# Nanobody edits at a mixed polar and hydrophobic site on a bacterial NIPSNAP domain

The site on this bacterial NIPSNAP domain-containing protein poses a mixed chemical problem. Its helices are rich in acidic side chains, its strands display hydrophobic ones, and a loop offers exposed backbone. A nanobody must complement all three while replacing the water it strips from polar groups with suitable partners.

Target sequence: MIYELREYRIKPGCLQEFVRFMDEELLPFQASKGVTVVGSFTVPQDPSRYVWIRAFANERERERICQAVYGSSEWEERFGPKCDELMEAQGLQVSLLEPTPGSRLQ

Starting nanobody: QVQLQESGGGLVQAGGSLRLSCAASGRDFSLFVMGWFRQAPGKEREFVAAISSSGGRTYDADSVKGRFAISRDNAKNTVYLQMNSLKPEDTAVYYCAAVYEGGNPRKREYFHYWGQGTQVTVSS

Structure prediction before any mutation:
């Protein structure tokens, strides 16, 4: 499987609202399009940080699923604008991850 | 990780056309939102156009709507800006930009990867 680490910077005072939005709305939406949500996390010592990992079966599925998520009217009209409201600009970081041979996630 | 190189700029008379190209090298081109921004002397870099990773959605600044068209060819790792009905106020350095999906494609602050720019000069 292919894994993406996604790291966001959250505007001051917005973390609880962002976590609720992700848990109740955005992550379920991404899962409905075929994204595997591996996990979502906050950093106890840094209330400005939100981290989550998503997975795809292969590169072709990653492309297909991402186009379904980000090409949707729901993304443009609701989810993208909400992220912009709650996240700091220049806060998005994306890293591709590959499992090590000993990883329990393969 | 991605490198961007613009081409196609030059001198053109008002009312004329130019087509800008941006060649990307590196991985994940088909997963990037691609954008064009421009900067005139003494001004801040401003949004011109953007295109979603699939090419299914495009975004235009009001000042260029109906005159400029952004497109992409994911097989060639290239994004284009067709510029028609050019005006002297379109004179600027044009920059290609890229970012993963997840942000607002109109905001320059979300774009992480930038080209070096190509000069477009529109004479009256």
């Amino acid at each position: 499987m292919i894994y993406e680490l996604r790291e966001y910077r959250i505007k001051p005072g917005c973390l609880q609202e962002f976590v609720r939005f992700m848990d109740e709305e955005l992550l379920p939406f991404q899962a409905s399009k075929g994204v595997t949500v591996v996990g979502s996390f906050t950093v106890p010592q840094d209330p400005s940080r939100y981290v989550w990992i998503r997975a795809f079966a292969n590169e072709r599925e990653r492309e297909r699923i991402c186009q379904a998520v980000y090409g949707s009217s729901e993304w443009e009209e609701r989810f993208g604008p909400k992220c912009d409201e709650l996240m700091e600009a220049q806060g998005l970081q994306v890293s591709l991850l590959e499992p090590t041979p000993g990883s329990r996630l393969q | 990780q991605v490198q961007l190189q613009e081409s196609g700029g030059g001198l053109v008379q008002a009312g004329g056309s130019l087509r800008l190209s941006c060649a990307a090298s590196g991985r994940d081109f088909s997963l990037f939102v691609m954008g064009w921004f421009r900067q005139a002397p003494g001004k801040e870099r401003e949004f011109v156009a953007a295109i979603s990773s699939s090419g299914g959605r495009t975004y235009d600044a009001d000042s260029v709507k109906g005159r400029f068209a952004i497109s992409r060819d994911n097989a060639k790792n290239t994004v284009y800006l067709q510029m028609n009905s050019l005006k002297p106020e379109d004179t600027a350095v044009y920059y290609c930009a890229a970012v993963y999906e997840g942000g607002n494609p109109r905001k320059r602050e979300y774009f992480h990867y930038w080209g070096q720019g190509t000069q477009v000069t529109v004479s009256s």

All structures and binding outcomes here come from computational prediction, and none has been measured experimentally. Numbering runs sequentially along each chain, and residues are the nanobody's unless assigned to the target.

Initially, CDR1 lies against target E59, R62, E63 and L96, CDR2 meets target Q67, G71 and E76, and CDR3 reaches target D84, the A89–L92 loop and V94. Each mutant is built from, and compared with, the best design so far, called the incumbent.

## S54H + Y110P

S54H + Y110P is a better predicted binder than the start. In CDR2, the larger H54 extends serine's contact with target Q67 to E63 and C66. In CDR3, proline stays against target A89 but lacks tyrosine's hydrogen bond to target D84. The pose shifts: S30 bonds to target R62, L31 moves onto target V94 and L96, and K107 loses its salt bridge to target D84. Better hydrophobic packing may outweigh the polar losses. Both edits carry forward.

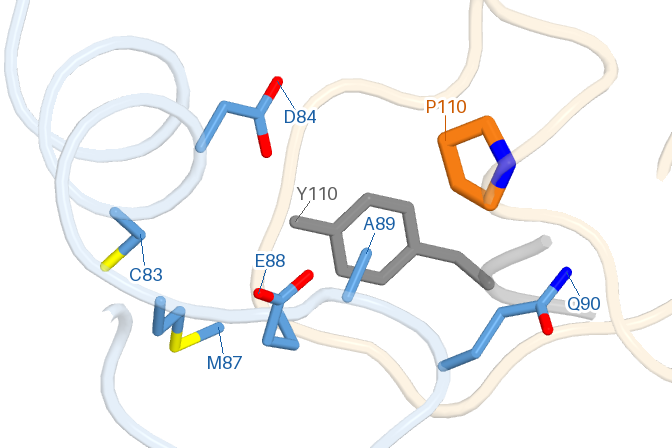
Y110P near target D84, A89 and Q90, with the old side chain gray, the new one orange and target residues blue. In every panel, a dashed line is a polar contact in that particular model; the text follows the consensus of the predictions, so the two can differ.

## R27Y + G103L

R27Y + G103L leaves the modelled interaction essentially unchanged. CDR1 loses the hydrogen bond from R27 to the backbone of target V94, and tyrosine finds no lasting partner. In CDR3, leucine rests against target M87, A89 and L92, whereas glycine only grazed the target. The effects may cancel or both be small, and the incumbent stays.

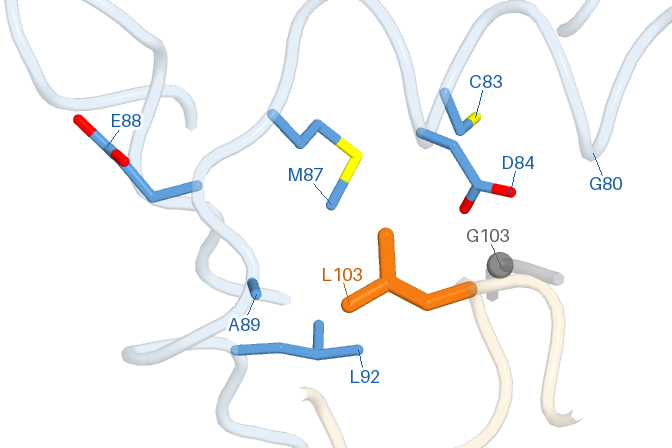
G103L near target M87, A89 and L92.

## S53N + R57G

S53N + R57G underperforms badly in silico, yielding no reliable binding arrangement. Both edits lie in CDR2. S53 only skims target Y70, but R57 forms a salt bridge with target E76 and a hydrogen bond to the target G71 backbone. Glycine can supply neither, making it the likelier cause.

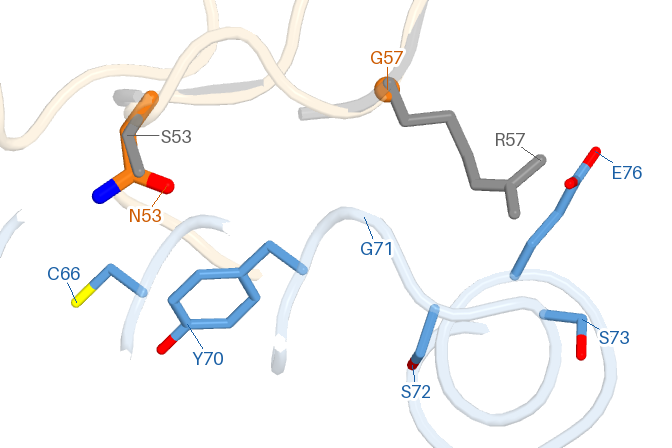
R57G and S53N near target Y70, G71 and E76, with the mutant overlaid on the incumbent's pose.

## R57K + F111R

With R57K + F111R, the modelled interface deteriorates sharply, and its geometry becomes uncertain. Lysine keeps the charge that suits target E76 but lacks arginine's flat, branched hydrogen-bonding group. CDR3 residue F111 only brushes target Q90, though replacing it could disturb the loop's own packing.

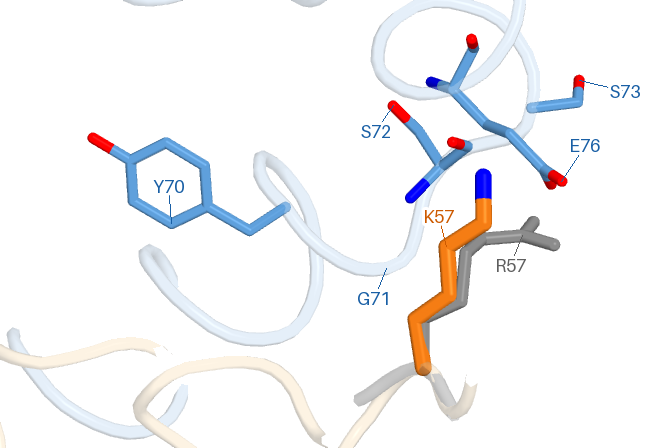
R57K near target G71 and E76, with the mutant overlaid on the incumbent's pose.

## S30L + K107R

S30L + K107R gives a predicted loss. Leucine cannot reproduce serine's hydrogen bond to target R62 and merely grazes target Q67. R107 makes no stable contact, though K107 was already marginal at target D84. As the pose shifts, H112 gains a bond to the target L92 backbone, but L31 leaves target V94 and L96, and H54 leaves target E63. Weaker CDR1 anchoring is a plausible explanation.

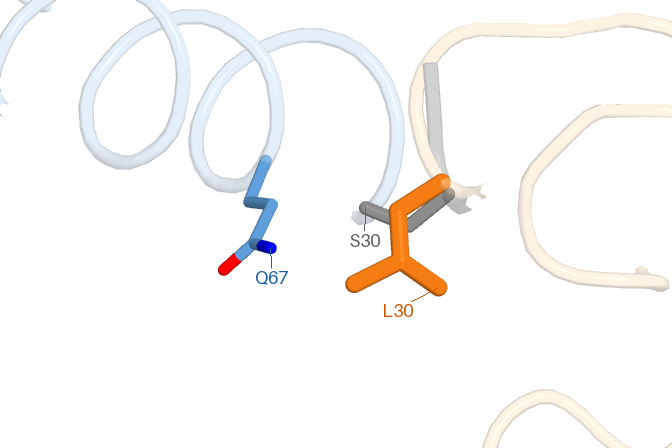
S30L near target Q67, with the incumbent overlaid on the mutant's pose.

## R57P + F111N

R57P + F111N is a far poorer predicted binder and cannot be placed reliably. Proline removes the side chain that engaged target G71 and E76 and constrains the CDR2 backbone. Asparagine replaces a bulky ring with little direct target contact. The lost arginine is the more evident explanation, but it is not isolated.

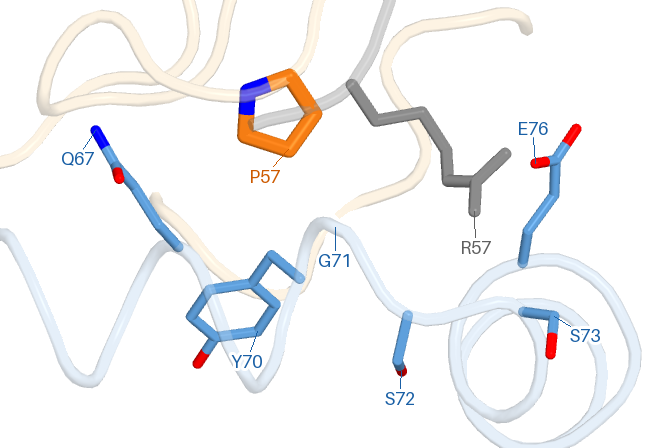
R57P near target Y70, G71 and E76.

## G102H + G103K

For G102H + G103K, the modelled interaction gets much weaker and no dependable pose emerges. These CDR3 glycines lie close to target W75, with G102 also near target R6, C83, M87 and L92. Since leucine was tolerated at 103, crowding or backbone strain at 102 seems more likely than a general ban on bulk.

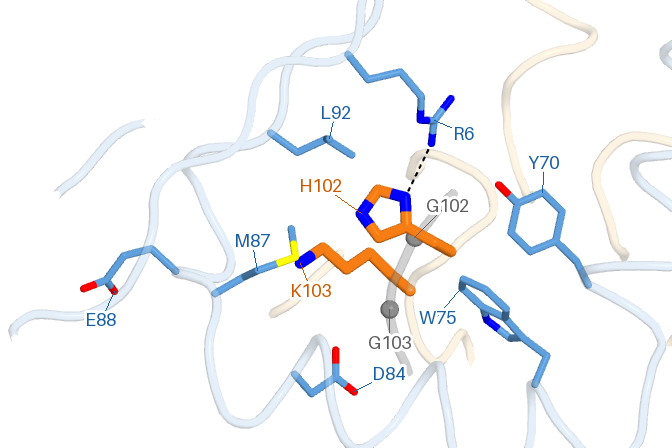
G102H and G103K near target R6, W75, D84 and M87.

## S52Q + E101F

S52Q + E101F underperforms in silico. In CDR2, glutamine turns a glancing contact with target Y70 into packing and a backbone hydrogen bond. In CDR3, phenylalanine settles among target W75, C83, M87 and L92, replacing a glutamate that touched target Y70 and made a backbone bond with target R6. The pose shifts, drawing Y100 off target Q93 and V94, and L31 off target L96. Filling the hydrophobic patch this way may cost more strand contact than it repays.

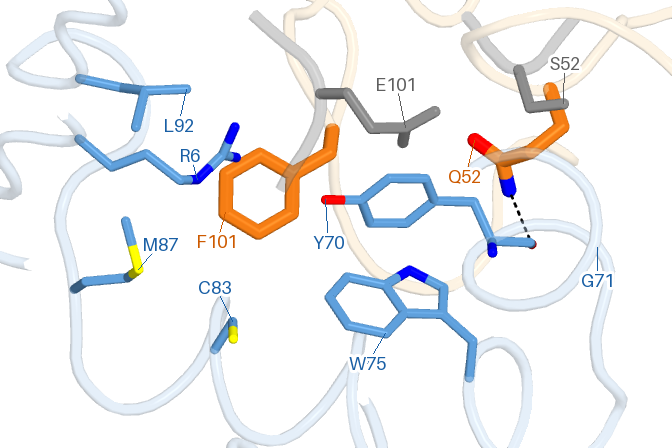
E101F and S52Q near target R6, Y70, W75 and M87.

## G56S + N104K

G56S + N104K brings a large predicted loss, with no trustworthy pose. G56 in CDR2 skims target Q67 and G71, and N104 in CDR3 makes a backbone hydrogen bond with target D84. Lysine might seem suited to that acid, so the contacts do not explain the result. Glycine and asparagine both favor tight turns, which may be disrupted.

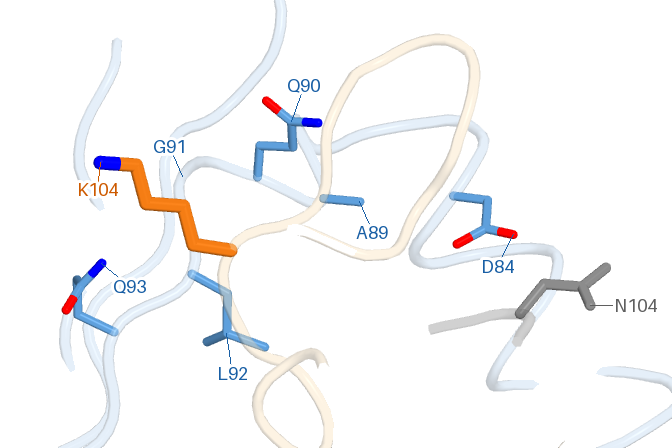
N104K near target D84 and A89–Q93, with the mutant overlaid on the incumbent's pose.

## L31S + R57K

The modelled interface deteriorates severely with L31S + R57K, leaving the placement unresolved. Serine is too small and polar to cover target V94 and L96 as leucine does, while lysine may not reproduce arginine's hold on target G71 and E76. CDR1 and CDR2 probably both lose support.

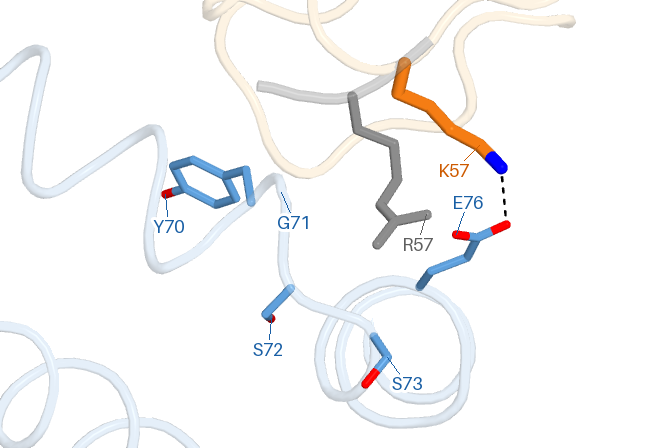
R57K near target Y70, G71 and E76.

## R27W + P110F

R27W + P110F outperforms the incumbent in silico. Tryptophan gives up arginine's bond to the target V94 backbone and finds no consistent contact. Phenylalanine keeps proline's contact with target A89 and also reaches target D84. Elsewhere, N104 gains a hydrogen bond to the target E76 backbone, and H112 gains one to target Q90. The ring's broader coverage is a plausible source of the gain, though not an isolated one. This mutant becomes the incumbent.

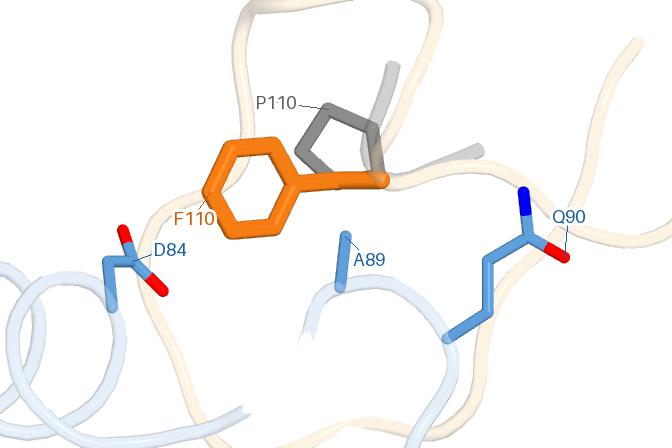
P110F near target D84, A89 and Q90.

## S30T + G102R

S30T + G102R is a much poorer predicted binder. Threonine preserves the hydrogen bond to target R62. Unlike glycine, R102 forms a salt bridge with target D84 and bonds to the backbone of target E88 and A89. However, G103 loses its backbone bond with target W75, and N104 disengages from target E76 and G80. An attractive charge pair apparently cannot compensate for unsettling this stretch of CDR3.

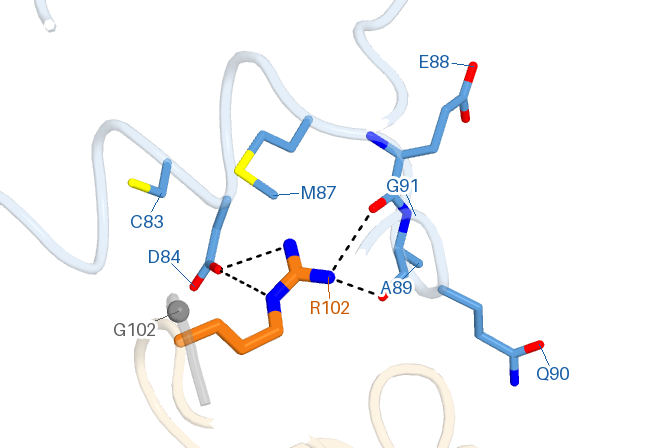
G102R near target D84, E88 and A89.

## R106K + F111L

R106K + F111L produces no clear predicted gain or loss. In CDR3, the R106 salt bridge to target E76 dwindles to a slight touch, while L111 retains the backbone bond with target Q90. H54 leaves target C66 and Q67 for a bond to target E59, and R57 picks up target Q67. Neither the salt bridge nor the ring at 111 appears essential. The incumbent is retained.

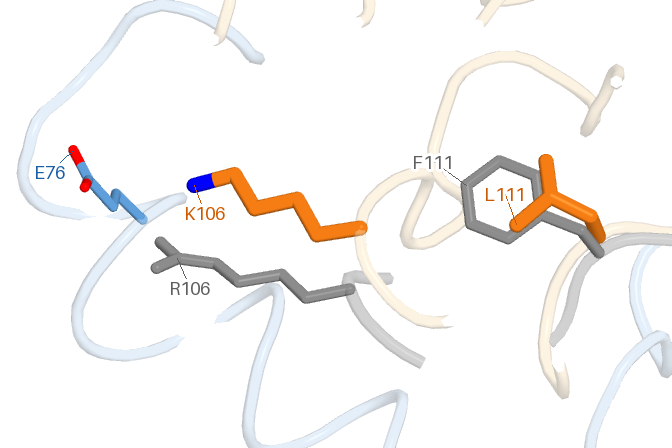
R106K and F111L, with target E76.

## F111L + H112L

With F111L + H112L, the modelled interaction gets far weaker and no convincing pose remains. H112 had packed against and hydrogen-bonded to target Q90, a bond that leucine's side chain cannot make. Because F111L was tolerated alongside R106K, the loss of polarity at 112 is the likelier cause.

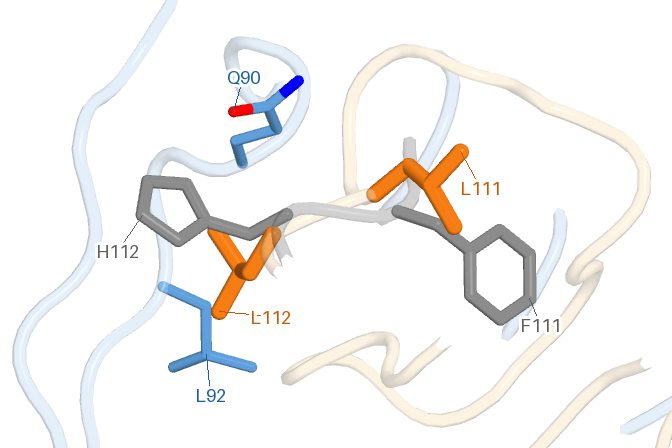
H112L and F111L near target Q90 and L92, with the mutant overlaid on the incumbent's pose.

## G102L + F110L

G102L + F110L leads to a large predicted loss. L102 packs against target C83, M87 and L92, while L110 keeps target A89 but no longer reaches target D84. Y100 gains a bond to target Q93, but L31 leaves target L96. As with arginine at 102, the G103 bond to target W75 and the N104 bond to target E76 disappear, suggesting that even a chemically matched side chain here displaces the loop.

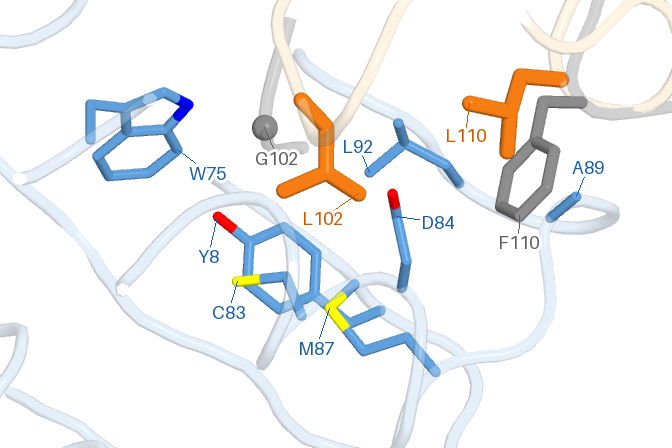
G102L and F110L near target C83, M87, A89 and L92.

## Y100N + R106N

Y100N + R106N falls far behind in silico. Tyrosine spans target L92, Q93 and V94, whereas the smaller asparagine loses Q93, though it adds a bond to the V94 backbone. N106 loses the salt bridge to target E76. Since weakening that bridge was tolerated earlier, reduced aromatic coverage of the strand probably matters more.

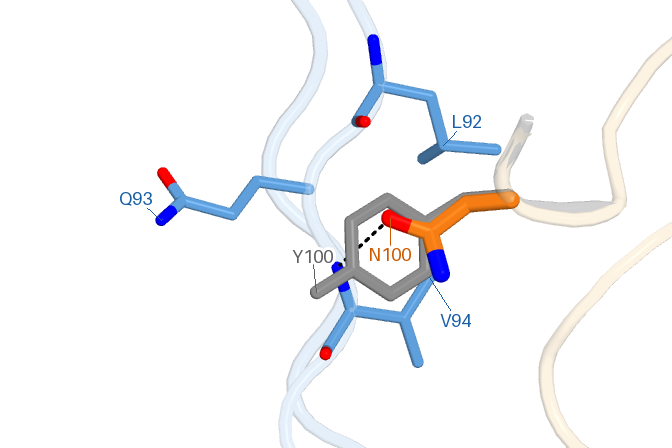
Y100N near target L92, Q93 and V94.

## R57K + F110R

R57K + F110R is a poorer predicted binder. K57 keeps the salt bridge to target E76 but loses arginine's bonds to the backbone of target G71 and S72. R110 still touches target A89 and pairs with target D84, while N104 lets go of target E76 and G80. Lysine at 57 can therefore support a pose, but charge pairing seems not to replace the lost hydrogen bonds and packing.

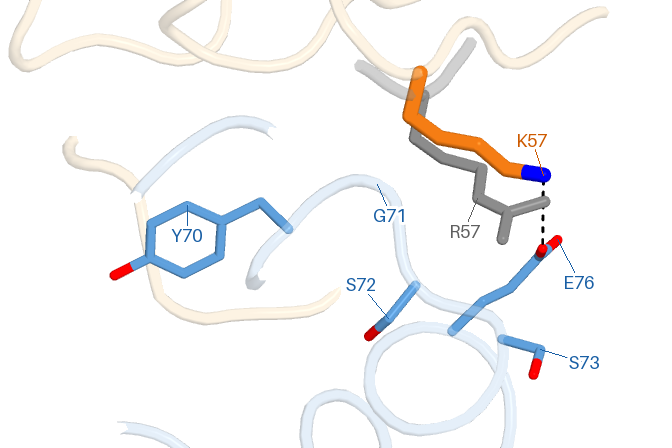
R57K near target G71, S72 and E76.

## G103R + H112Q

With G103R + H112Q, the modelled interface improves. R103 forms a salt bridge with target D84, bonds to the backbone of target E88 and A89, and lies against target L92. Arginine made the same polar contacts from 102, but here G102 survives and takes over the backbone bond with target W75. Q112 trades histidine's bond to target Q90 for bonds to the backbone of target G91 and L92, while packing on target Q90 and L92. In the shifted pose, Y113 bonds to target Q93 and H54 leaves target C66 and Q67. Either edit may contribute, and both are kept.

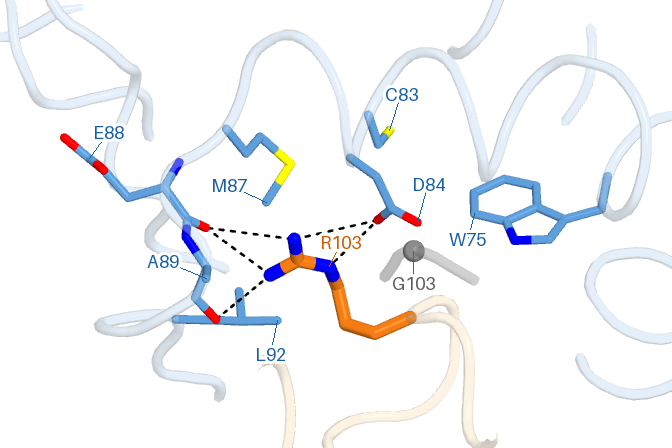
G103R near target D84, E88, A89 and L92.

## The resulting design and the target's preferences

The best design overall carries R27W + S54H + G103R + P110F + H112Q, with F110 replacing the original tyrosine by way of proline. It is a far better predicted binder than the start, and its interface is modelled with confidence.

Final nanobody: QVQLQESGGGLVQAGGSLRLSCAASGWDFSLFVMGWFRQAPGKEREFVAAISSHGGRTYDADSVKGRFAISRDNAKNTVYLQMNSLKPEDTAVYYCAAVYEGRNPRKREFFQYWGQGTQVTVSS

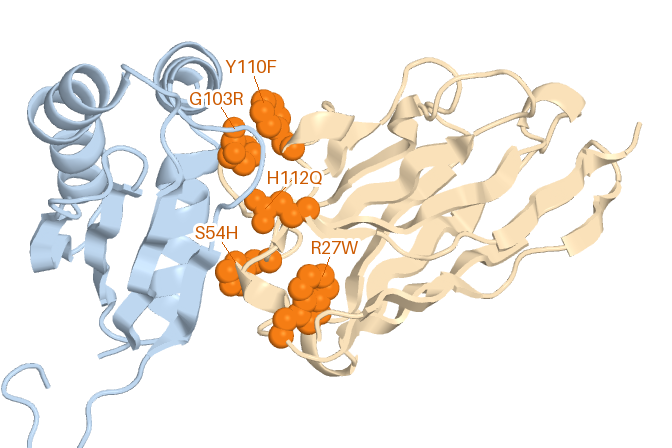
The whole final complex, with the target pale blue, the nanobody pale orange and side chains that differ from the start as orange spheres.

Because edits came in pairs, preferences at single positions remain inferences. On the target strand spanning Q93–L96, the predictions favor hydrophobic coverage by L31 and Y100. Along the target helices, they favor a small hydroxyl residue at 30 for target R62, histidine at 54 near target E59 and E63, and arginine at 57, which finally bonds to target Q67 and rests on target Y70 and G71.

In CDR3, the predictions favor glycine at 102 beside target W75, arginine at 103 joining target D84 to the target loop backbone, phenylalanine at 110 over target D84 and A89, and a polar hydrogen-bonding residue such as glutamine at 112. Positions 27, 106 and 111 appear more permissive.

The predictions disfavor adding a side chain at 102, replacing R57, shrinking L31 or Y100, and making 30 or 112 hydrophobic. New salt bridges and hydrophobic contacts appear to help only when the surrounding loop stays well seated.